# A nanobody against an Actinomycetes HPt domain-containing protein

The surface covered by this nanobody (VHH) was mostly helical, with a tryptophan and an aspartate among small and nonpolar residues. It belonged to an HPt domain-containing protein from Actinomycetes. All structures were computed, not measured, so every effect on binding is a prediction.

Target sequence: MTDNHRPERSGPSGRVCPSVLWALADQVGEGEAAAFMDRFIGLWPQRCHRLHRAVNQHDAEAGLDAALSLSTAASMVGASSLGALASRLHEGISSASTPGAWRDVVAMLDELDQLGNETISDIDRLRRSLMSADEKGHG

Starting nanobody: QVQLQESGGGLVQAGGSLRLSCKASGISFRYYVMTWYRQAPGKERELVALISSRGSTFTVDSVKGRFTISRDNVQNTVYLEMNNLKPEDTAVYYCNAFDFGTRSDYWGQGTQVTVSS

The two are predicted to dock like this:
Amino acid sequence: MTDNHRPERSGPSGRVCPSVLWALADQVGEGEAAAFMDRFIGLWPQRCHRLHRAVNQHDAEAGLDAALSLSTAASMVGASSLGALASRLHEGISSASTPGAWRDVVAMLDELDQLGNETISDIDRLRRSLMSADEKGHG
Amino acid sequence: QVQLQESGGGLVQAGGSLRLSCKASGISFRYYVMTWYRQAPGKERELVALISSRGSTFTVDSVKGRFTISRDNVQNTVYLEMNNLKPEDTAVYYCNAFDFGTRSDYWGQGTQVTVSS
Repeated sequence: MTDNHRPERSGPSGRVCPSVLWALADQVGEGEAAAFMDRFIGLWPQRCHRLHRAVNQHDAEAGLDAALSLSTAASMVGASSLGALASRLHEGISSASTPGAWRDVVAMLDELDQLGNETISDIDRLRRSLMSADEKGHG
Repeated sequence: QVQLQESGGGLVQAGGSLRLSCKASGISFRYYVMTWYRQAPGKERELVALISSRGSTFTVDSVKGRFTISRDNVQNTVYLEMNNLKPEDTAVYYCNAFDFGTRSDYWGQGTQVTVSS
């Protein structure tokens, strides 16, 4: 229970933090940021499939690579919750040495599917907001 | 040392207006995305509006048309103009600063807004 009135270090803003996306647009331009967001959405099925395959096959090398790749991509689009889950998967795979440990990692795949699908929906909505008239600060 | 200081909160009747300010120090203000969040009792903190370093804005649907975010890079201050206030806008409002390049994320202490019916 938070018992002081101080905001958390990286306060919750839902599954995707819009300030990260608007900051990305500051760096690369709105069109380039939207293209990056489109690419993230488009690659999600492949990233999800890579993790499912690696985890179900107990392929630690492939799983660590896929989890790190997802964590990095999620960070770039402000998908903090998905990034955190990818880091948990990476840690779990790194520590998996028994069938029981692998079952725990497999159990995270349902959470991954649900959170990932919700995340790409949020990013799609934010992409539309970034490209709409509501963004006319710099015309 | 980074500091964000919110002000302008208070008690206001439904339909009324308030202007929140957040003065920043210890950062290169012009390079930060500035965001207002709010947290109502018993609820999760939620984003209300943001303004990028280039002046591009985002405002959530529940307050679109009623709240306007702006910034003054000379005074290192971000504002939230809140019009046609409703009881559901009652919350502690927090200022946040984010820089993509440094991944720095800073928070103010909050200012209470209470809207009575």

Numbering runs sequentially along each chain, without an antibody scheme.

At the start, the binder's CDR2 lay against target Pro18 and Trp22 and hydrogen-bonded to Asp26. Binder Val33 in CDR1 and Phe98 and Phe100 in CDR3 together covered target Ser19, Val20, Ala23, Leu24 and Gln27. Each step applied several replacements to the best design so far and was compared with it.

## CDR2 and the interface rim

Step 1, p.Thr35Ser/p.Arg54Thr/p.Phe98Tyr, ranked far lower, and no reliable pose emerged. Binder Thr35 had only grazed target Ser19, but Arg54 had lain along Asp26 and hydrogen-bonded to it. Threonine shortened that side chain, while tyrosine added a hydroxyl where Phe98 met target Ser19, Val20 and Ala23. Either may have disturbed the fit.

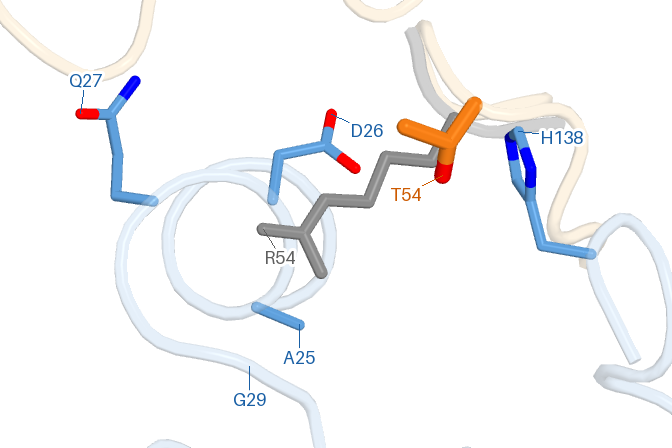
Binder p.Arg54Thr with target Ala25, Asp26 and Gln27; close-ups show the old side chain in gray, the new in orange and target residues in blue. Throughout, dashed lines are the polar contacts of just the one model drawn; only those that persist from model to model count as bonds in the text.

Step 2, p.Thr57His/p.Phe58Met, was expected to give a weaker binder. Binder Phe58 had spanned target Pro18, Trp22, Leu126 and Ser129, whereas methionine reached only Trp22. His57 stayed peripheral, and binder Leu50 lost target Ser19. Reduced nonpolar coverage, including that of Pro18, was a plausible cause.

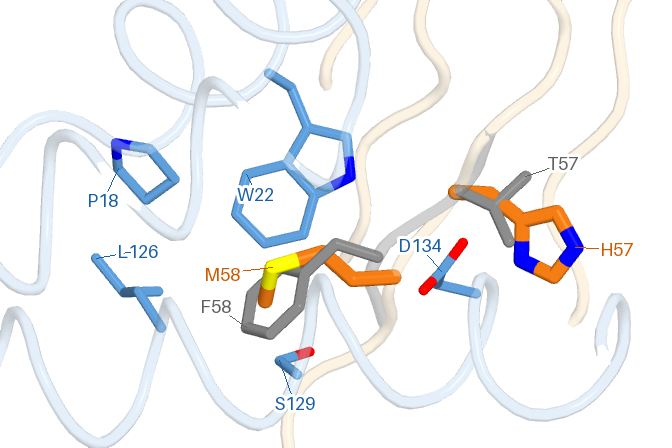
Binder p.Thr57His/p.Phe58Met with target Pro18, Trp22, Leu126 and Ser129.

In step 3, p.Gly55Ser/p.Asp105Val made the design much less likely to bind, by the model, and left its placement uncertain. Binder Gly55 and Asp105 had merely brushed target Gly137 and Arg9, so the contacts explained little. CDR2 may have needed a backbone turn that glycine adopts easily.

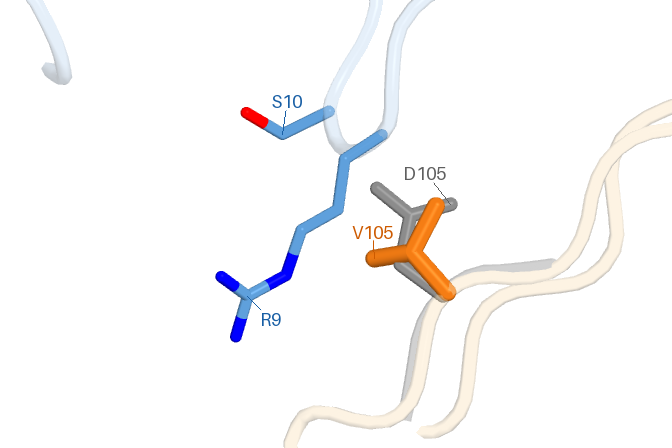
Binder p.Asp105Val with target Arg9 and Ser10.

The predicted effect of step 4, p.Ser52Pro/p.Ser53Gly, was strongly negative, with no dependable complex. Both binder serines had hydrogen-bonded to target Asp26, and Ser52 also touched Trp22. The replacements removed their hydroxyls, and proline beside glycine could have reshaped the loop.

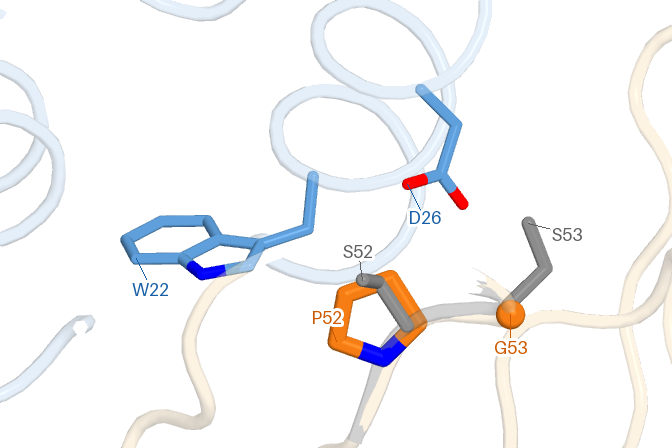
Binder p.Ser52Pro/p.Ser53Gly with target Trp22 and Asp26.

Step 5, p.Arg54Thr/p.Gly55Phe/p.Asp105Arg, ranked far lower and could not be placed reliably. It removed the binder's long side chain beside target Asp26, put a ring in place of the CDR2 glycine and brought positive charge near target Arg9. Any of these could have been costly.

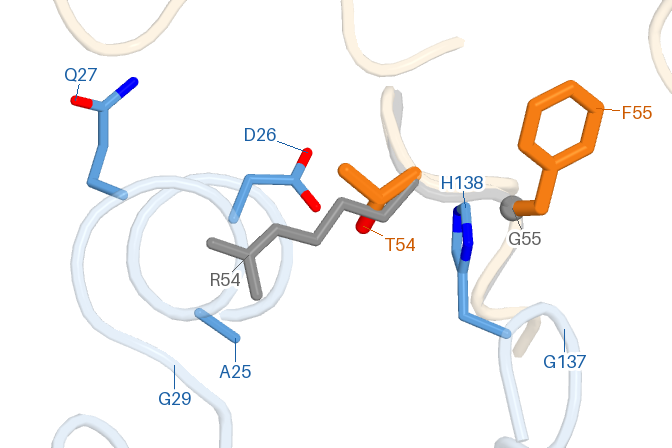
Binder p.Arg54Thr/p.Gly55Phe with target Asp26, Gly137 and His138.

With p.Thr35Ser/p.Arg54Leu/p.Arg103Asp, step 6 was expected to be a much weaker binder, and its pose was unresolved. Leucine offered target Asp26 no polar side chain. Binder Thr35 and Arg103 had made only glancing contacts, the latter with target Val20 and Ser75, but both charge changes made the binder more negative toward a site with an exposed aspartate.

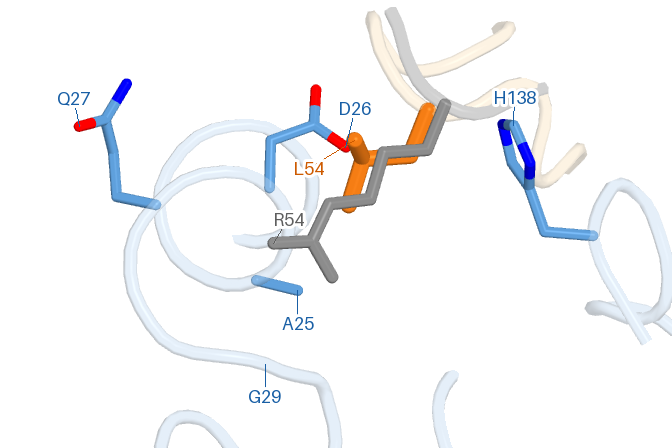
Binder p.Arg54Leu with target Ala25, Asp26 and Gln27.

Step 7, p.Ser52Asp/p.Thr57Asn/p.Phe58Gln, was far less likely to bind, by the model, which found no convincing arrangement. Binder Asp52 put a carboxylate where serine had bonded to target Asp26, inviting repulsion. Gln58 offered a polar amide to the nonpolar patch at target Pro18 and Trp22, while position 57 had contributed little contact.

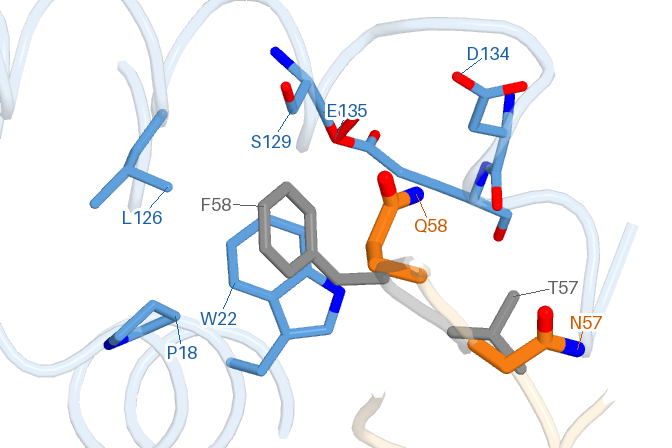
Binder p.Thr57Asn/p.Phe58Gln with target Pro18, Trp22, Leu126 and Ser129.

## CDR3 and CDR2 along the helix

For step 8, p.Phe98Tyr/p.Phe100Val/p.Arg103Thr, the predicted effect was strongly negative, and the pose became unreliable. Binder Phe100 had covered target Val20, Ala23, Leu24 and Gln27, a span probably too wide for valine. The hydroxyl added at 98 and the loss of the outlying Arg103 may also have counted.

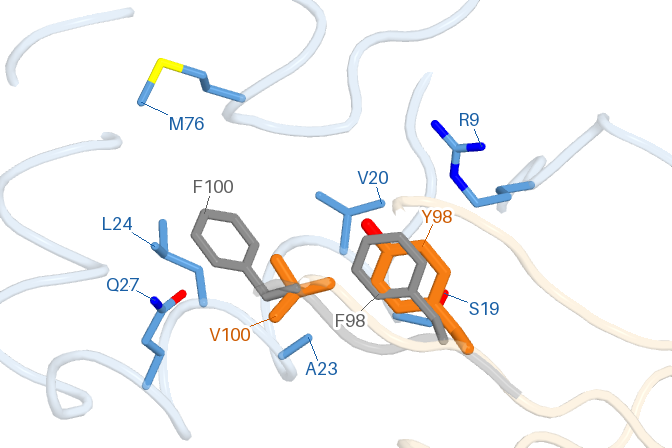
Binder p.Phe98Tyr/p.Phe100Val with target Ser19, Val20, Ala23, Leu24 and Gln27.

Step 9, p.Arg54His/p.Phe58Trp, ranked far lower, without a trustworthy pose. Histidine was shorter than the arginine beside target Asp26 and would be mostly uncharged. Tryptophan may have been too bulky for the space against target Pro18 and Trp22.

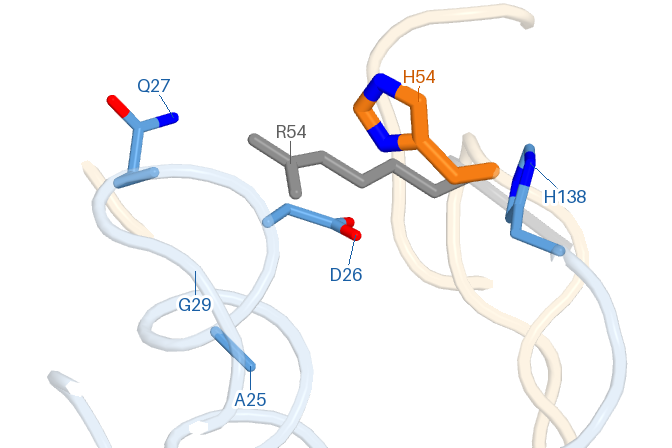
Binder p.Arg54His with target Ala25, Asp26 and Gln27.

A much weaker binder was expected from step 10, p.Ser53Asn/p.Arg103Asn, whose position on the target was uncertain. Binder Ser53 had bonded to target Asp26 through both backbone and side chain, so the larger asparagine may have crowded that close approach. Asn103 also removed a positive charge from the rim.

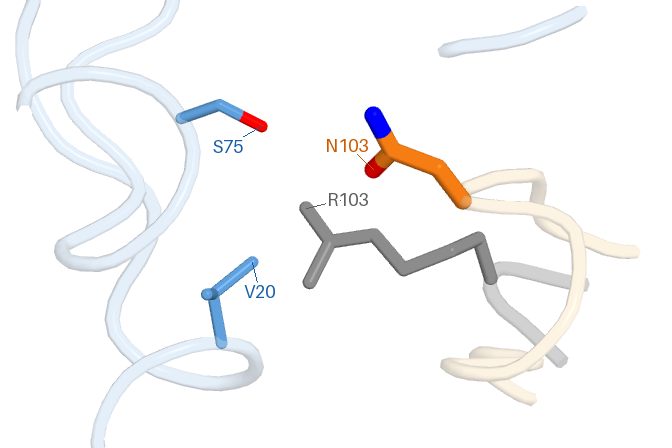
Binder p.Arg103Asn with target Val20 and Ser75.

Step 11, p.Ser53Ala/p.Asp105His, ranked higher and became the best design so far. Binder Ala53 kept the backbone hydrogen bond to target Asp26, so the serine hydroxyl was dispensable in this combination. His105 rested against target Pro12, where aspartate had only skimmed Arg9. The pose shifted, and binder Thr35 gained a hydrogen bond to target Ser19 as Leu50 lost touch with it. The new ring contact probably helped, although neither replacement was tested alone.

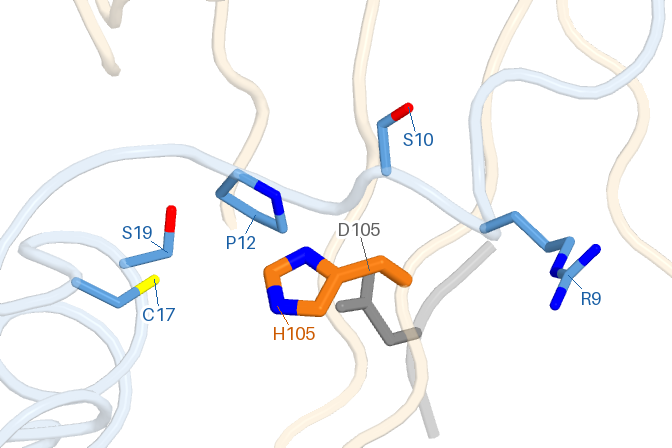
Binder p.Asp105His with target Arg9, Ser10 and Pro12.

Step 12, p.Ser52Tyr/p.Phe100Trp, left the design much less likely to bind, by the model, with no credible pose. Binder Ser52 had fitted against target Trp22 while bonding to Asp26, and Phe100 had covered Ala23, Leu24 and Gln27. Both replacements added bulk at close contacts, which suggested crowding.

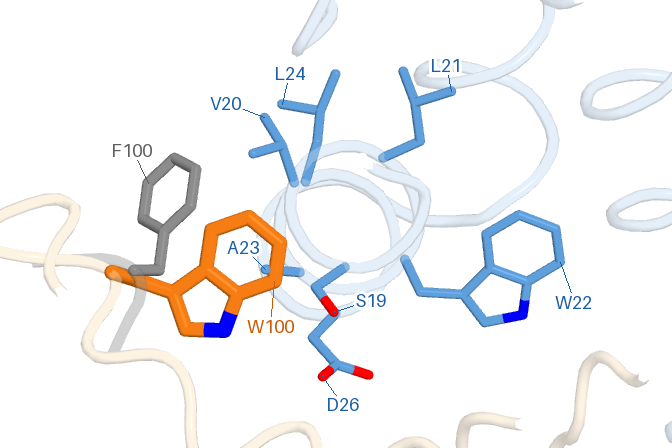
Binder p.Phe100Trp with target Val20, Ala23 and Leu24.

## The face around target Trp22 and Asp26

The predicted effect of step 13, p.Arg54Asn/p.Thr57Lys, was negative. Binder Arg54 had by then bonded to the backbone of target Ala25 and, through its own backbone, to Asp26. Asn54 still touched and hydrogen-bonded to Asp26 but lost those backbone interactions. Lys57 only grazed target Trp22, and in the shifted pose binder Phe58 lost target Pro18. These losses may explain the decline.

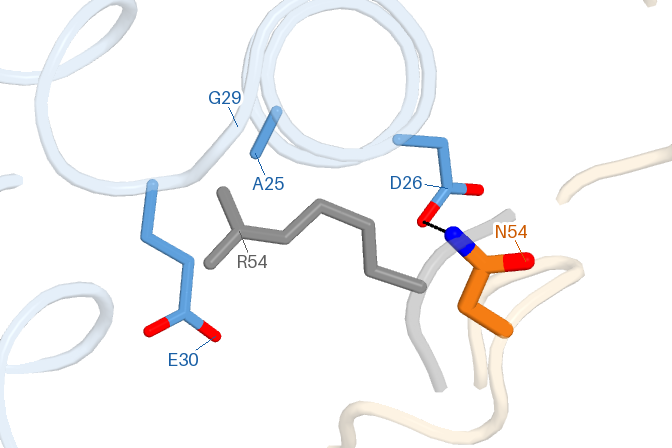
Binder p.Arg54Asn with target Ala25, Asp26 and Glu30.

Step 14, p.Arg54Lys/p.Ser56Arg/p.Phe58Leu, was expected to be a stronger binder and was carried forward. Binder Lys54 kept a long, positive side chain and the backbone bond to target Asp26, and bonded to the backbone of Asp26 instead of Ala25. Arg56 gave up serine's hydrogen bond to target Trp22, but lay against Ala25 and Glu30 and formed salt bridges with Asp26 and Glu30.

Binder Leu58 held target Pro18 and Trp22 while releasing Leu126 and Ser129. The pose shifted, and the backbone of binder Thr57 gained a hydrogen bond to target Trp22. Charge pairing was a likely source of the gain, though its share was not isolated.

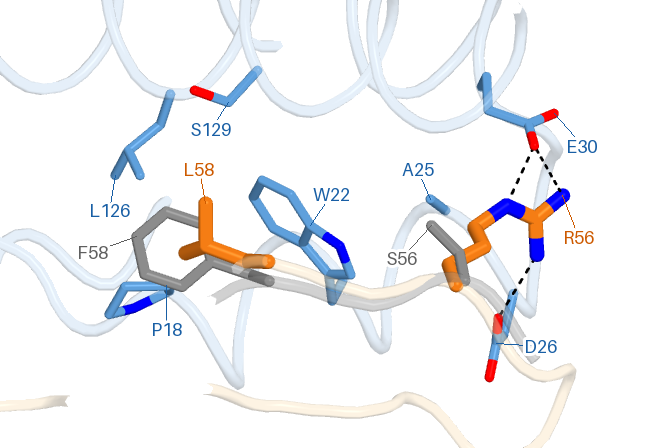
Binder p.Ser56Arg/p.Phe58Leu with target Pro18, Trp22, Asp26 and Glu30.

## The patch around target Ser19

Step 15, p.Val33Ile/p.Lys54Arg/p.Phe98Asn, ranked far lower and yielded no reliable complex. Arginine at binder position 54 had been accommodated earlier, so the other replacements were likelier causes. Isoleucine added bulk against target Ser19 and Ala23, and asparagine removed the ring that had covered them and Val20.

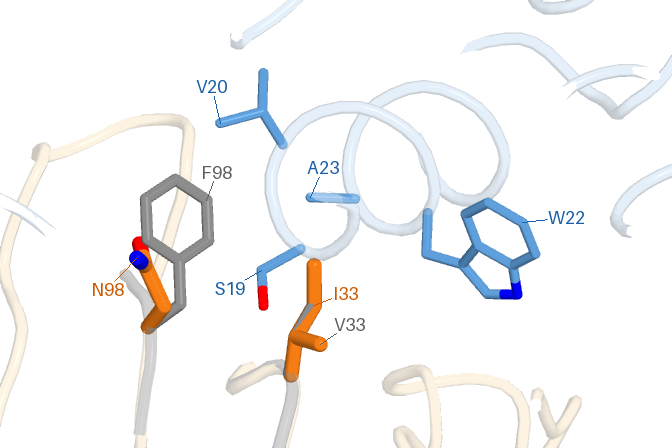
Binder p.Val33Ile/p.Phe98Asn with target Ser19, Val20 and Ala23.

Step 16, p.Leu50Tyr/p.Phe98Thr, had a strongly negative predicted effect, and the binder's placement was uncertain. Tyrosine may have overfilled the space that binder Leu50 occupied against target Pro18 and Trp22. The small, polar threonine probably could not cover target Val20 and Ala23 as Phe98 had.

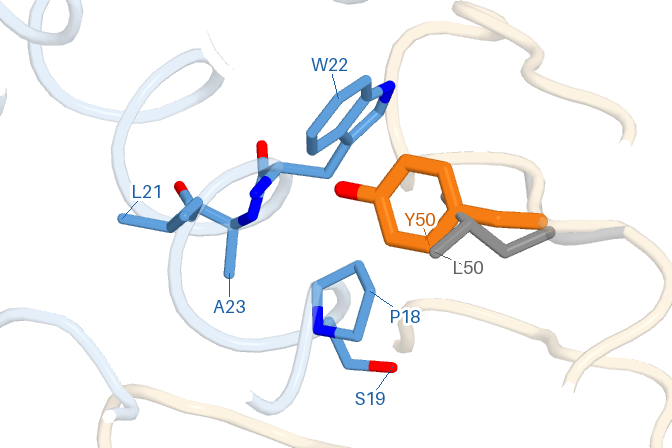
Binder p.Leu50Tyr with target Pro18, Ser19 and Trp22.

## The whole interface

The best design overall came from step 14 and carried p.Ser53Ala/p.Arg54Lys/p.Ser56Arg/p.Phe58Leu/p.Asp105His. It ranked far higher than the start, and its interface was predicted with confidence.

Final nanobody: QVQLQESGGGLVQAGGSLRLSCKASGISFRYYVMTWYRQAPGKERELVALISAKGRTLTVDSVKGRFTISRDNVQNTVYLEMNNLKPEDTAVYYCNAFDFGTRSHYWGQGTQVTVSS

Its contacts extended to the target's N-terminal loop. Binder Arg45 formed a salt bridge with target Glu8, His105 met Gly11 and Pro12, Tyr37 touched Pro12, and Trp107 lay against Glu8 and Pro12. Elsewhere, binder Arg103 hydrogen-bonded to the backbone of target Ser75.

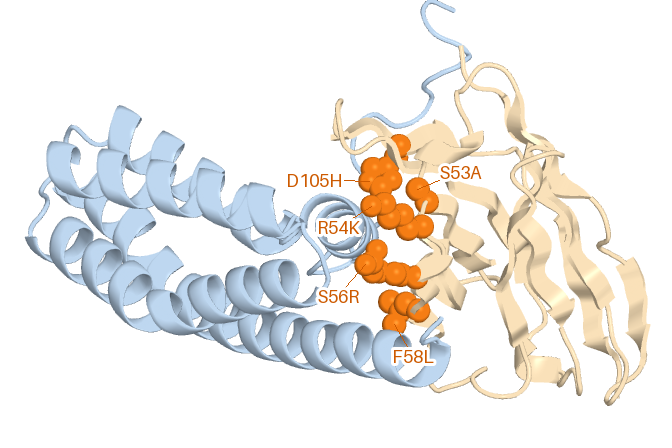
The final complex, with the target pale blue, the binder pale orange and side chains that differ from the start as orange spheres.

## What this target wants from a binder

At target Asp26 and Glu30, the predictions favored a CDR2 that supplied backbone hydrogen bonds and positive charge: serine at binder position 52, alanine or serine at 53, lysine or arginine at 54, glycine at 55 and arginine at 56. Target Pro18 and Trp22 were best covered by binder Leu47, Leu50 and Leu58, with phenylalanine also accommodated at 58. Target Ser19 through Gln27 suited binder Val33, Thr35, Phe98 and Phe100, and the loop at target Pro12 suited a histidine ring at binder position 105.

The predictions argued against designs with bulk or negative charge at binder position 52, shorter uncharged residues at 54, larger rings at 50 or 58, or any tested replacement of the CDR3 phenylalanines. Because replacements always came in groups, these preferences remain inferences from combinations.